The target was a pyridoxamine 5'-phosphate oxidase family protein from Flavobacteriales.

Target sequence: MKLTAEIKDSLSTSVLCWLATSSAENIPNVSPKEIFSYFENDSIIVANIASPQTVRNIKQNKNVCISFIDILKQKGFQLKGTAEVIEKSSSEFSKMENILTS

Starting nanobody, numbered sequentially along the chain: QVQLQESGGGLVQAGGSLRLSCAASGRTFILRQMGWFRQAPGKEREFVATIFLLLGYAYYTDSVKGRFTISRDNAKNTVYLQMNSLKPDDTAVYYCAATTKTGIIRRKPEYYDYWGQGTQVTVSS

This is the structural model for those sequences.
């Protein structure tokens, strides 16, 4: 799925997005995220702070959903895809951190 | 709109501690991040720390990690900077700043729309 200009704009003005994951046993988890950004036309980077169940779920089941809403416009998005955890030890970590920092 | 008032600055010996406060008033519900910048004589204003107001996540410049802690009290619309193990290099005017921008960590001054007047912190050796 490609991120449209409308989706990018909505994400950029959202206070929170909600990241849904599920365990290998199909037990769902949803947690709010305050630090995030789109990346290129097909990805969203999310800082995962104090949400260990999110990490455990993604390592067992990569299927995720991100939701966000503009309450005033009564417009929301639900984006489904696969996730990967980027650890501090990874060579990619500083790149991802830089995208989340301005 | 929004007004920021710093307090808690002063003179302290190296190794000491100081706690800065920044009280926000006005339309505070629009604020998303609040933080601290500092400016020493003859230097550019530099980022110190910021906190996301809703979930409370904090980010620090490298030179203060482990020594400074930013926190917030949303009921009082106040952000704090606890400064421990102070060094003479920490001497500066400390400015509270706030932004309405979401999503990413904002370290550049141009992203902050509201500023306090500054409070002097002086660390003597």
């Amino acid at each position: 799925m490609k991120l449209t200009a409308e989706i990018k704009d909505s994400l950029s003005t959202s206070v929170l997005c909600w990241l849904a994951t599920s365990s290998a046993e199909n037990i769902p988890n949803v947690s709010p995220k305050e630090i995030f950004s789109y990346f290129e036309n097909d990805s969203i980077i999310v800082a995962n702070i104090a949400s260990p169940q999110t990490v455990r779920n993604i390592k067992q089941n990569k299927n995720v959903c991100i939701s966000f809403i503009d309450i005033l416009k009564q417009k929301g998005f639900q984006l489904k895809g696969t996730a990967e955890v980027i650890e501090k030890s990874s060579s990619e970590f500083s790149k991802m951190e830089n995208i989340l920092t301005s | 709109q929004v007004q920021l008032q710093e307090s808690g600055g002063g003179l302290v010996q190296a190794g000491g501690s100081l706690r800065l406060s920044c009280a926000a008033s006005g339309r505070t519900f629009i604020l998303r991040q609040m933080g601290w910048f500092r400016q020493a004589p003859g230097k550019e204003r530099e980022f110190v720390a910021t906190i996301f107001l809703l979930l409370g996540y904090a980010y620090y410049t490298d030179s203060v990690k482990g020594r400074f802690t930013i926190s917030r009290d949303n009921a009082k619309n106040t952000v704090y900077l606890q400064m421990n193990s102070l060094k003479p290099d920490d001497t500066a005017v400390y400015y509270c700043a706030a932004t309405t921008k979401t999503g990413i960590i904002r370290r550049k001054p141009e992203y902050y729309d509201y500023w306090g007047q500054g409070t002097q912190v002086t660390v003597s050796s």

Every structure and outcome here was computed, and none comes from a binding measurement.

Round 1 made the nanobody mutations R32V and Y111Q, and predicted binding stayed about the same. In CDR1, valine only grazed target V15, where arginine had rested against it. In CDR3, glutamine kept the tyrosine's packing and hydrogen bond with target S102, which suggests that a ring was not required there. The starting design remained the baseline.

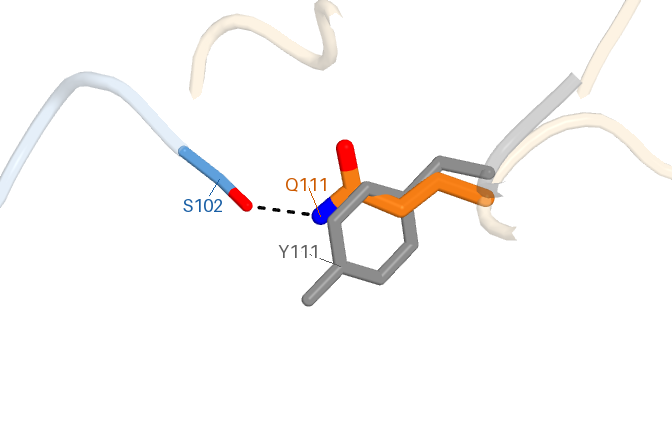
Y111Q beside target S102, with the old side chain in gray, the new one in orange and target residues in blue. These views use one predicted model apiece and draw its polar contacts as dashes; the text counts only contacts that most of the models share.

With R32Y and R106H in round 2, predicted binding was weaker. Tyrosine still lay against target V15, and histidine in CDR3 was as marginal to target S102 as arginine had been. The losses came nearby, where nanobody I104 lost its packing with S102 and nanobody Y111 its hydrogen bond, so the effect may have been indirect.

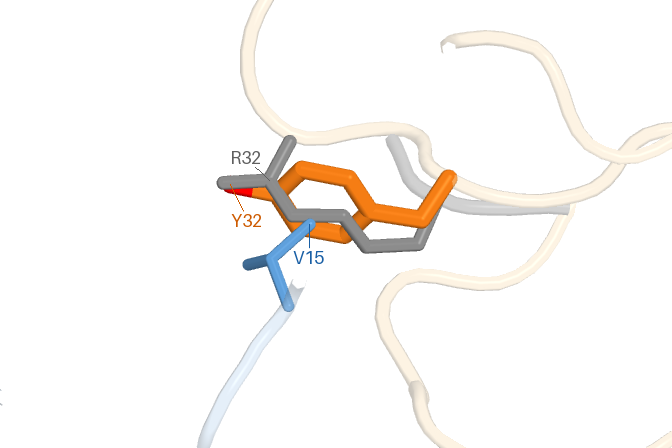
R32Y next to target V15.

Round 3 combined T102N, I104Y and Y111D, all in CDR3, and predicted binding was much weaker. The variant could not be placed reliably on the target. In the baseline, nanobody T102 had hydrogen-bonded to the backbone of target S12 and S14 while fitting against S14 and V15, and nanobody I104 had leaned on target L100 and S102. Any of the three mutations could have been responsible.

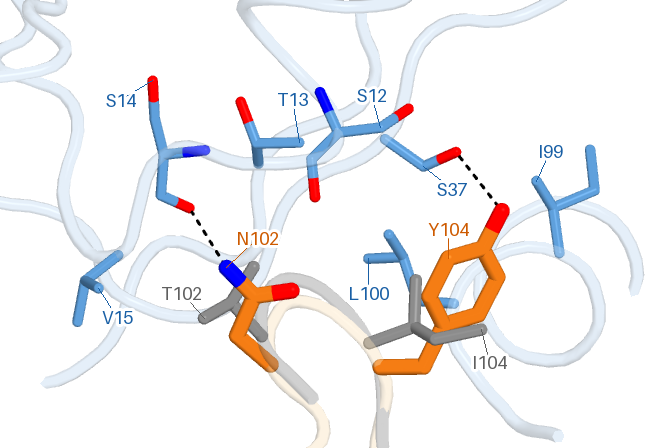
I104Y and T102N among target S12, S14, V15, S37 and L100.

L55I and Y111D gave weaker predicted binding in round 4. The CDR2 leucine had reached across target L16, P32, K33 and E34. Isoleucine, which branches closer to the backbone, met E34 and I35 instead, and neighboring nanobody L54 lost its backbone hydrogen bond to E34. The short aspartate at 111 also dropped the hydrogen bond to target S102, so either site could have contributed.

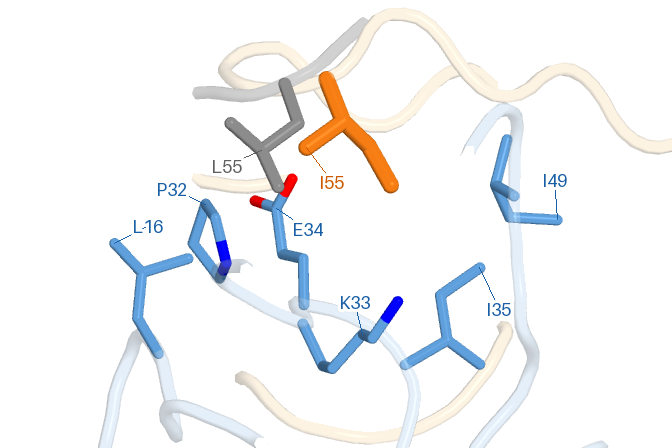
L55I with target L16, P32, K33, E34, I35 and I49.

Predicted binding became far weaker with F52N and I105Y in round 5, and no dependable complex emerged. Nanobody F52 in CDR2 and I105 in CDR3 had both pressed against target I35. Making one small and polar while enlarging the other may have spoiled their shared hydrophobic patch.

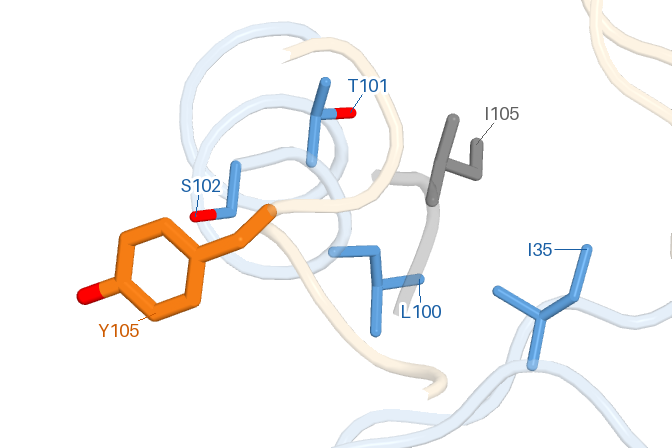
I105Y superimposed on the baseline's pose, near target I35, L100, T101 and S102.

Round 6 tried R32F, G56Q and Y111R, which weakened predicted binding. Phenylalanine retained the contact with target V15, and glutamine in CDR2 only skimmed target E34, as glycine had. Arginine at 111 lost its hold on target S102, as did nanobody I104. That loosening may have outweighed the extra hydrogen bonds from nanobody T102 to the backbone of target L11 and S12.

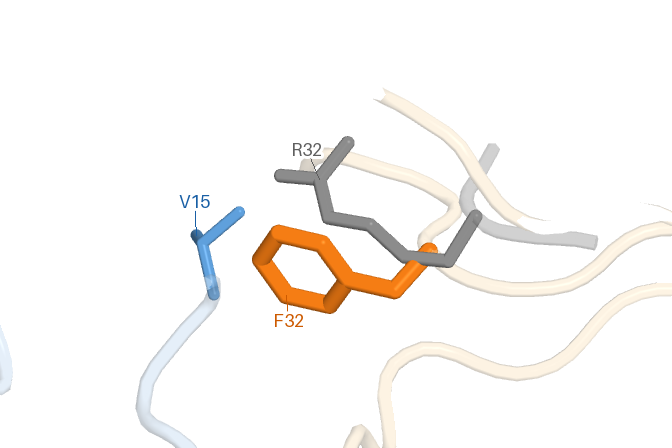
R32F alongside target V15.

For L54V, T102S and G103L in round 7, predicted binding was much weaker, with no trustworthy binding geometry. Nanobody L54 had covered target V15 and L16, and nanobody G103 had formed a main-chain hydrogen bond with target F36. Valine and serine each removed a little nonpolar surface, while leucine added bulk where the chains ran close together. Their effects could not be separated.

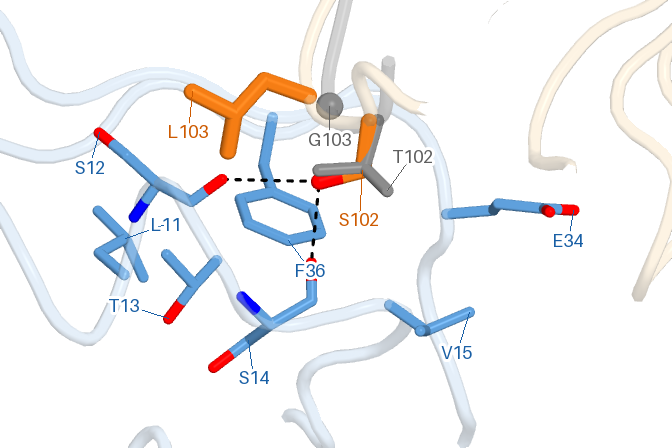
G103L and T102S near target S12, S14, V15, E34 and F36.

R32D, L53Y and I105L followed in round 8, and predicted binding again came out far weaker. Aspartate hardly reached target V15, and the new CDR2 tyrosine found no lasting partner. Leucine at 105 preserved the main-chain hydrogen bonds with target L100 and S102 but no longer met target I35. Nanobody Y57 also left I35, and although nanobody Y59 moved in, that apparently did not compensate.

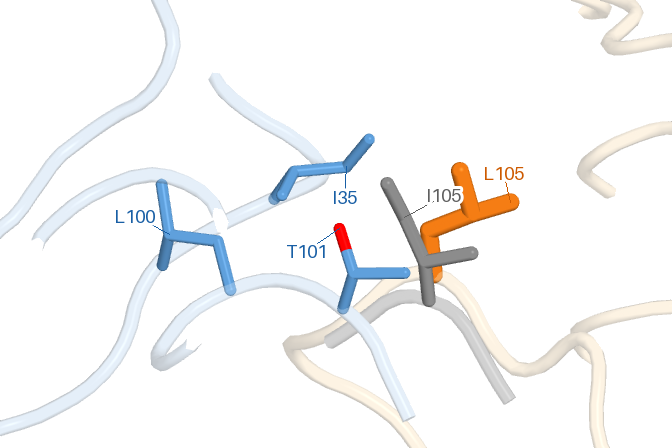
I105L with target I35, L100 and T101.

In round 9, R32Y, G56A and I105V led to weaker predicted binding. Tyrosine had no consistent target contact this time, and alanine stayed at the fringe of target E34. Valine at 105 kept the backbone pairing but, like leucine, missed target I35. Isoleucine's particular combination of branching and length seemed to suit that gap.

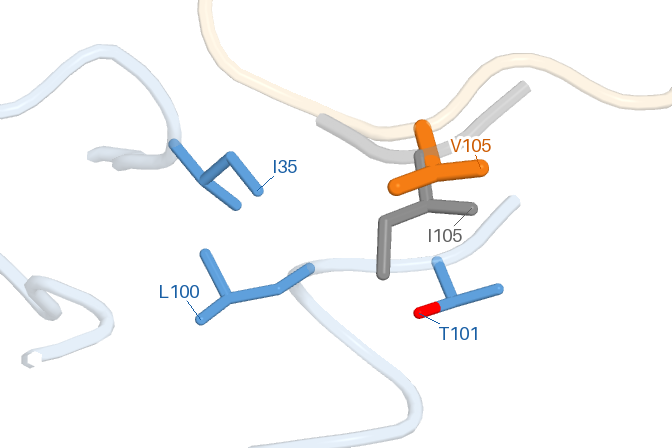
I105V with target I35, L100 and T101.

Round 10 introduced F52G and L55G, and predicted binding was weaker. Removing both CDR2 side chains erased their packing across target L16 and P32 through I35, along with the backbone hydrogen bond from position 55 to target E34. A few contacts appeared elsewhere, including nanobody L53 against target V15, but they probably could not replace so much buried surface.

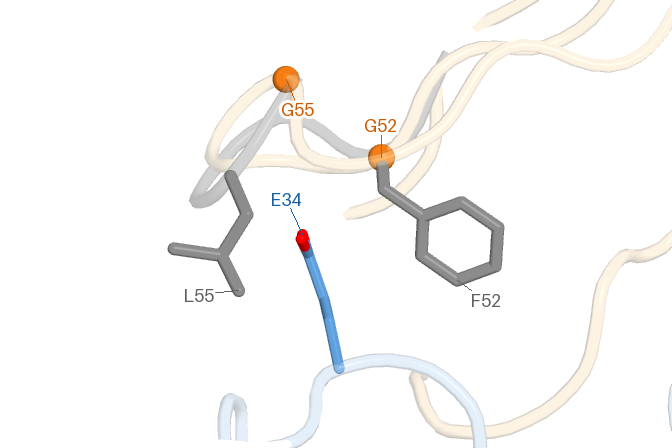
L55G and F52G near target E34, with the old binder overlaid on the new pose.

Pairing G103N with I105Y in round 11 also made predicted binding weaker. The mutated residues themselves looked well accommodated. Asparagine added packing with target S12 and F36 and a hydrogen bond to the F36 backbone, while tyrosine retained the isoleucine's partners. However, nanobody L54 and T102 lost hydrogen bonds to target E34 and S12 respectively, so the added bulk may have displaced other parts of the interface.

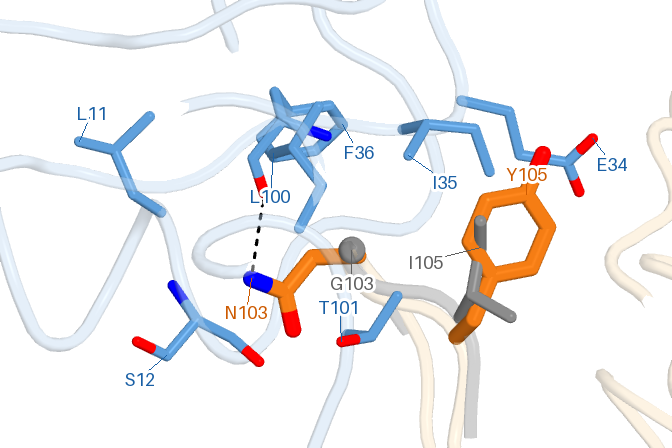
I105Y and G103N among target S12, I35, F36, L100 and T101.

Round 12 brought G56R, T102K and I104N, with much weaker predicted binding. Arginine made no real contact with target E34 despite their opposite charges. Lysine spread over target S12 through V15 and F36, hydrogen-bonding to the backbone of L11 and S14, while asparagine kept target L100 but lost S102. The contacts did not explain so large a drop, though confining a charged lysine in threonine's place could have been costly.

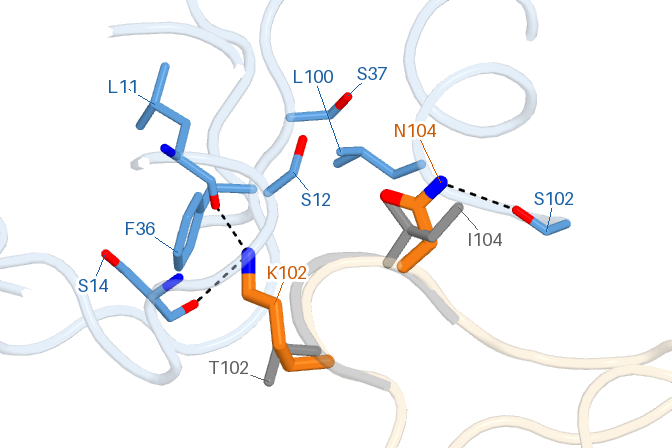
T102K and I104N with target L11, S12, S14, F36, L100 and S102.

R32I and Y111W left predicted binding essentially unchanged in round 13. Isoleucine sat against target V15, and tryptophan reproduced the packing and hydrogen bond with target S102. As in round 1, these two positions tolerated quite different side chains without an evident gain, and the mutations were not kept.

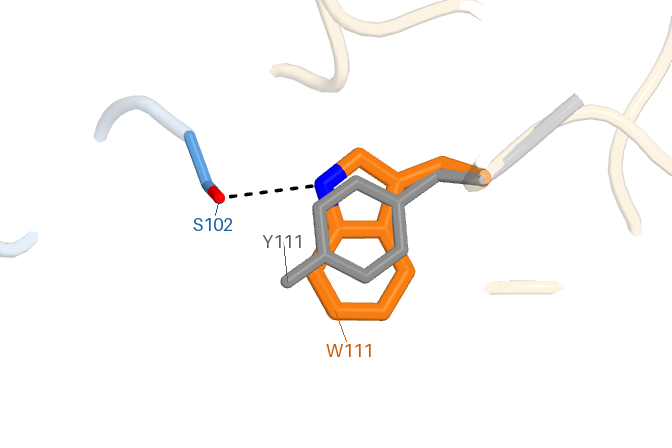
Y111W beside target S102.

Weaker predicted binding followed I105L and R107T in round 14. Leucine once more failed to reach target I35. Threonine at CDR3 position 107 kept the main-chain bond with target S102 and added another hydrogen bond to its backbone, but gave up the arginine's packing against target T101. The extra polar contact apparently did not pay for the lost packing.

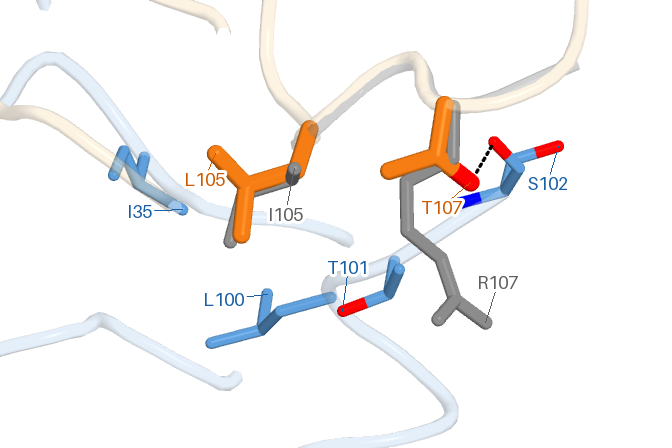
I105L and R107T near target I35, L100, T101 and S102.

Round 15 tested L55I, G56S and I104L, and predicted binding was weaker. Leucine at 104 kept the same target partners, and serine made no persistent contact. Isoleucine at 55 repeated the pattern of round 4, abandoning target L16, P32 and K33 while nanobody L54 lost its hydrogen bond to target E34. That repetition made L55I the likeliest cause.

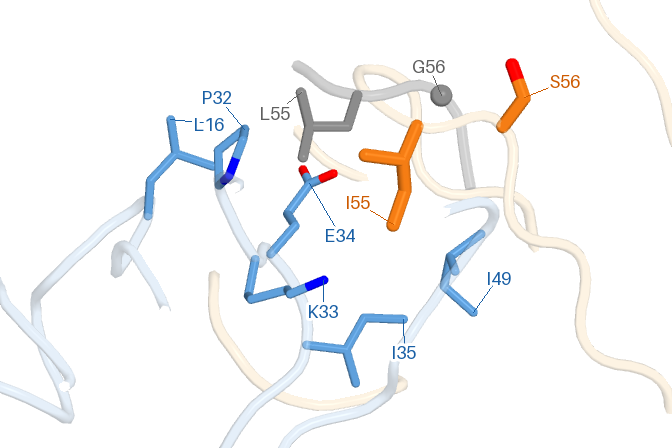
L55I and G56S with target L16, P32, K33, E34, I35 and I49.

With Y57A and G103L in round 16, predicted binding was far weaker and the modelled placement was unreliable. Alanine removed a CDR2 ring that had covered target I35 and I49 and hydrogen-bonded to the I49 backbone. G103L had now appeared in two variants that would not settle on the target, hinting that leucine fitted poorly beside target F36, though it was never tested alone.

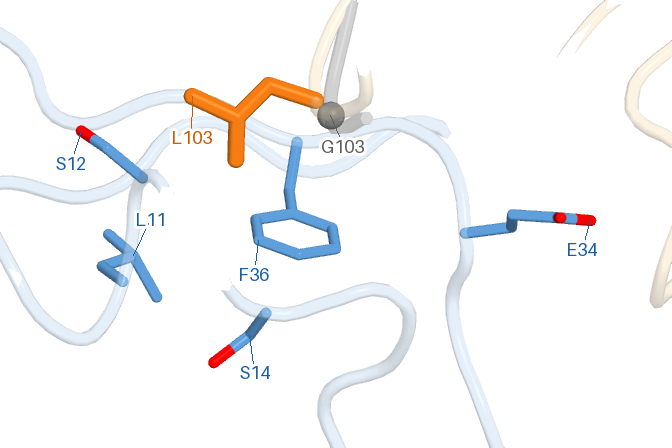
G103L near target L11, S12, S14, E34 and F36.

Y57F and T102E made predicted binding much weaker in round 17. Phenylalanine still covered target I35 and I49 but lacked the hydroxyl for the bond to I49. Glutamate stayed against target S14 and V15 but lost the hydrogen bonds to the S12 and S14 backbone. A carboxylate cannot normally donate to backbone carbonyls as threonine's hydroxyl can, which plausibly accounted for much of the loss.

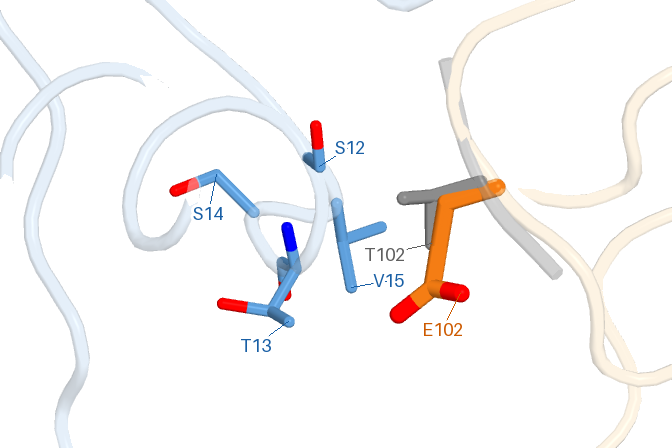
T102E beside target S12, T13, S14 and V15.

Round 18 made I104H and R106Y, and predicted binding was stronger. Histidine kept the contact with target L100, added packing with S37, and hydrogen-bonded to both S37 and S102. A compact ring with polar nitrogens seemed well matched to a leucine flanked by serines. Tyrosine at 106 settled against target S102, which arginine had only brushed, and nanobody Y59 gained contact with target I35. Nanobody Y111 lost its hydrogen bond to S102, so that bond was evidently dispensable here. Neither mutation was tested alone, and both went into the new baseline.

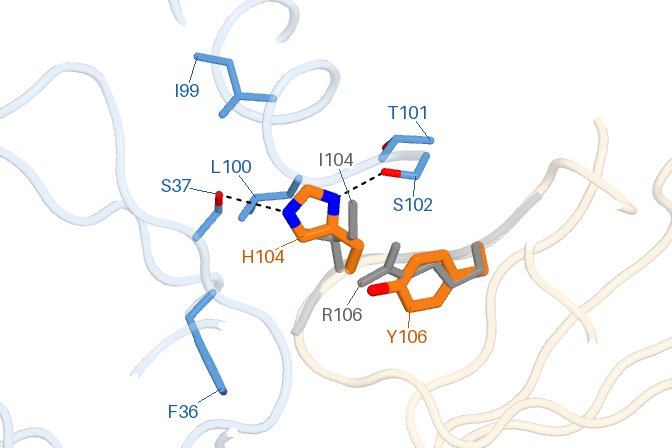
I104H and R106Y among target F36, S37, L100, T101 and S102.

On that baseline, L54I, Y57P and Y106F gave stronger predicted binding in round 19. Isoleucine traded packing with target V15 for E34 while keeping L16 and the backbone hydrogen bond to E34. Proline let go of target E34 but held the tyrosine's contacts with I35 and I49, and it may have stiffened CDR2. Phenylalanine still lay against target S102, suggesting that the ring at 106 mattered more than its hydroxyl. The contacts alone did not single out a cause, and all three mutations were kept.

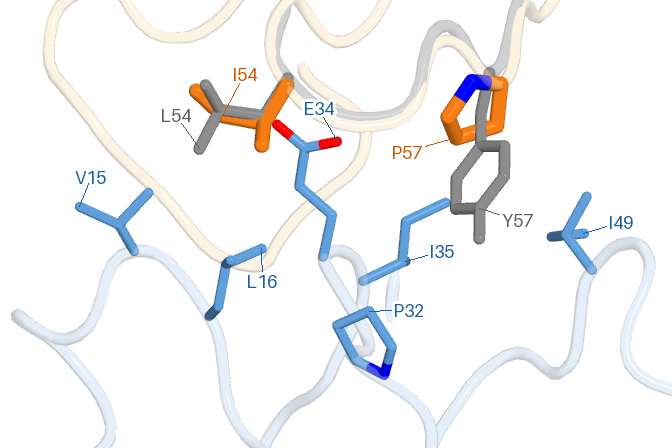
L54I and Y57P with target V15, L16, P32, E34, I35 and I49.

The best design overall carried L54I, Y57P, I104H and R106F relative to the start. Its modelled interface was well defined, and its predicted binding was much stronger than that of the starting nanobody.

Final sequence: QVQLQESGGGLVQAGGSLRLSCAASGRTFILRQMGWFRQAPGKEREFVATIFLILGPAYYTDSVKGRFTISRDNAKNTVYLQMNSLKPDDTAVYYCAATTKTGHIFRKPEYYDYWGQGTQVTVSS

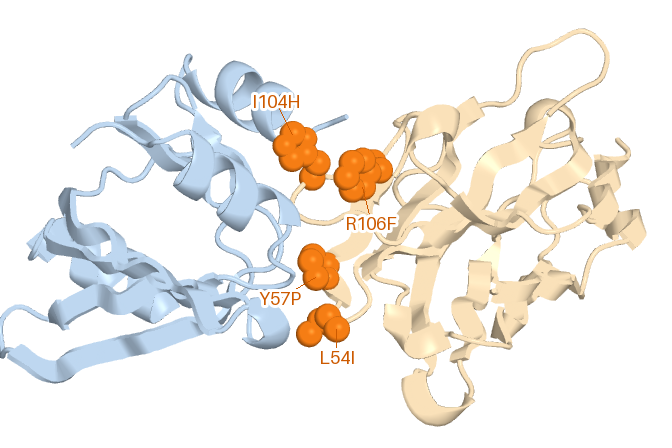
The whole final complex, with the target in pale blue, the nanobody in pale orange and the side chains that differ from the start as orange spheres.

For this target, the predictions favored a hydrophobic CDR2 covering target L16, P32 through I35, and I49. That meant phenylalanine at nanobody position 52, leucine at 55, isoleucine or leucine at 54, and proline or tyrosine at 57, with backbone hydrogen bonds from 54 and 55 to target E34.

In CDR3, they favored a small hydrogen-bond donor, threonine, at 102 against the backbone of target S12 and S14, glycine at 103 pairing with target F36, and isoleucine at 105 reaching target I35. Histidine at 104 suited target S37, L100 and S102, together with phenylalanine or tyrosine at 106. The main chain at 105, 107 and 108 paired with the end of the target chain, and arginine at 107 lay along target T101. Nanobody positions 32 and 111 accepted several residues but offered no clear gain.

The predictions argued against charged residues at 102, bulk at 103, isoleucine at 55, replacing I105, and stripping side chains from CDR2. Because mutations always came in groups, these preferences rest on recurring patterns, and extra contacts at one position often failed to help when established ones were lost elsewhere.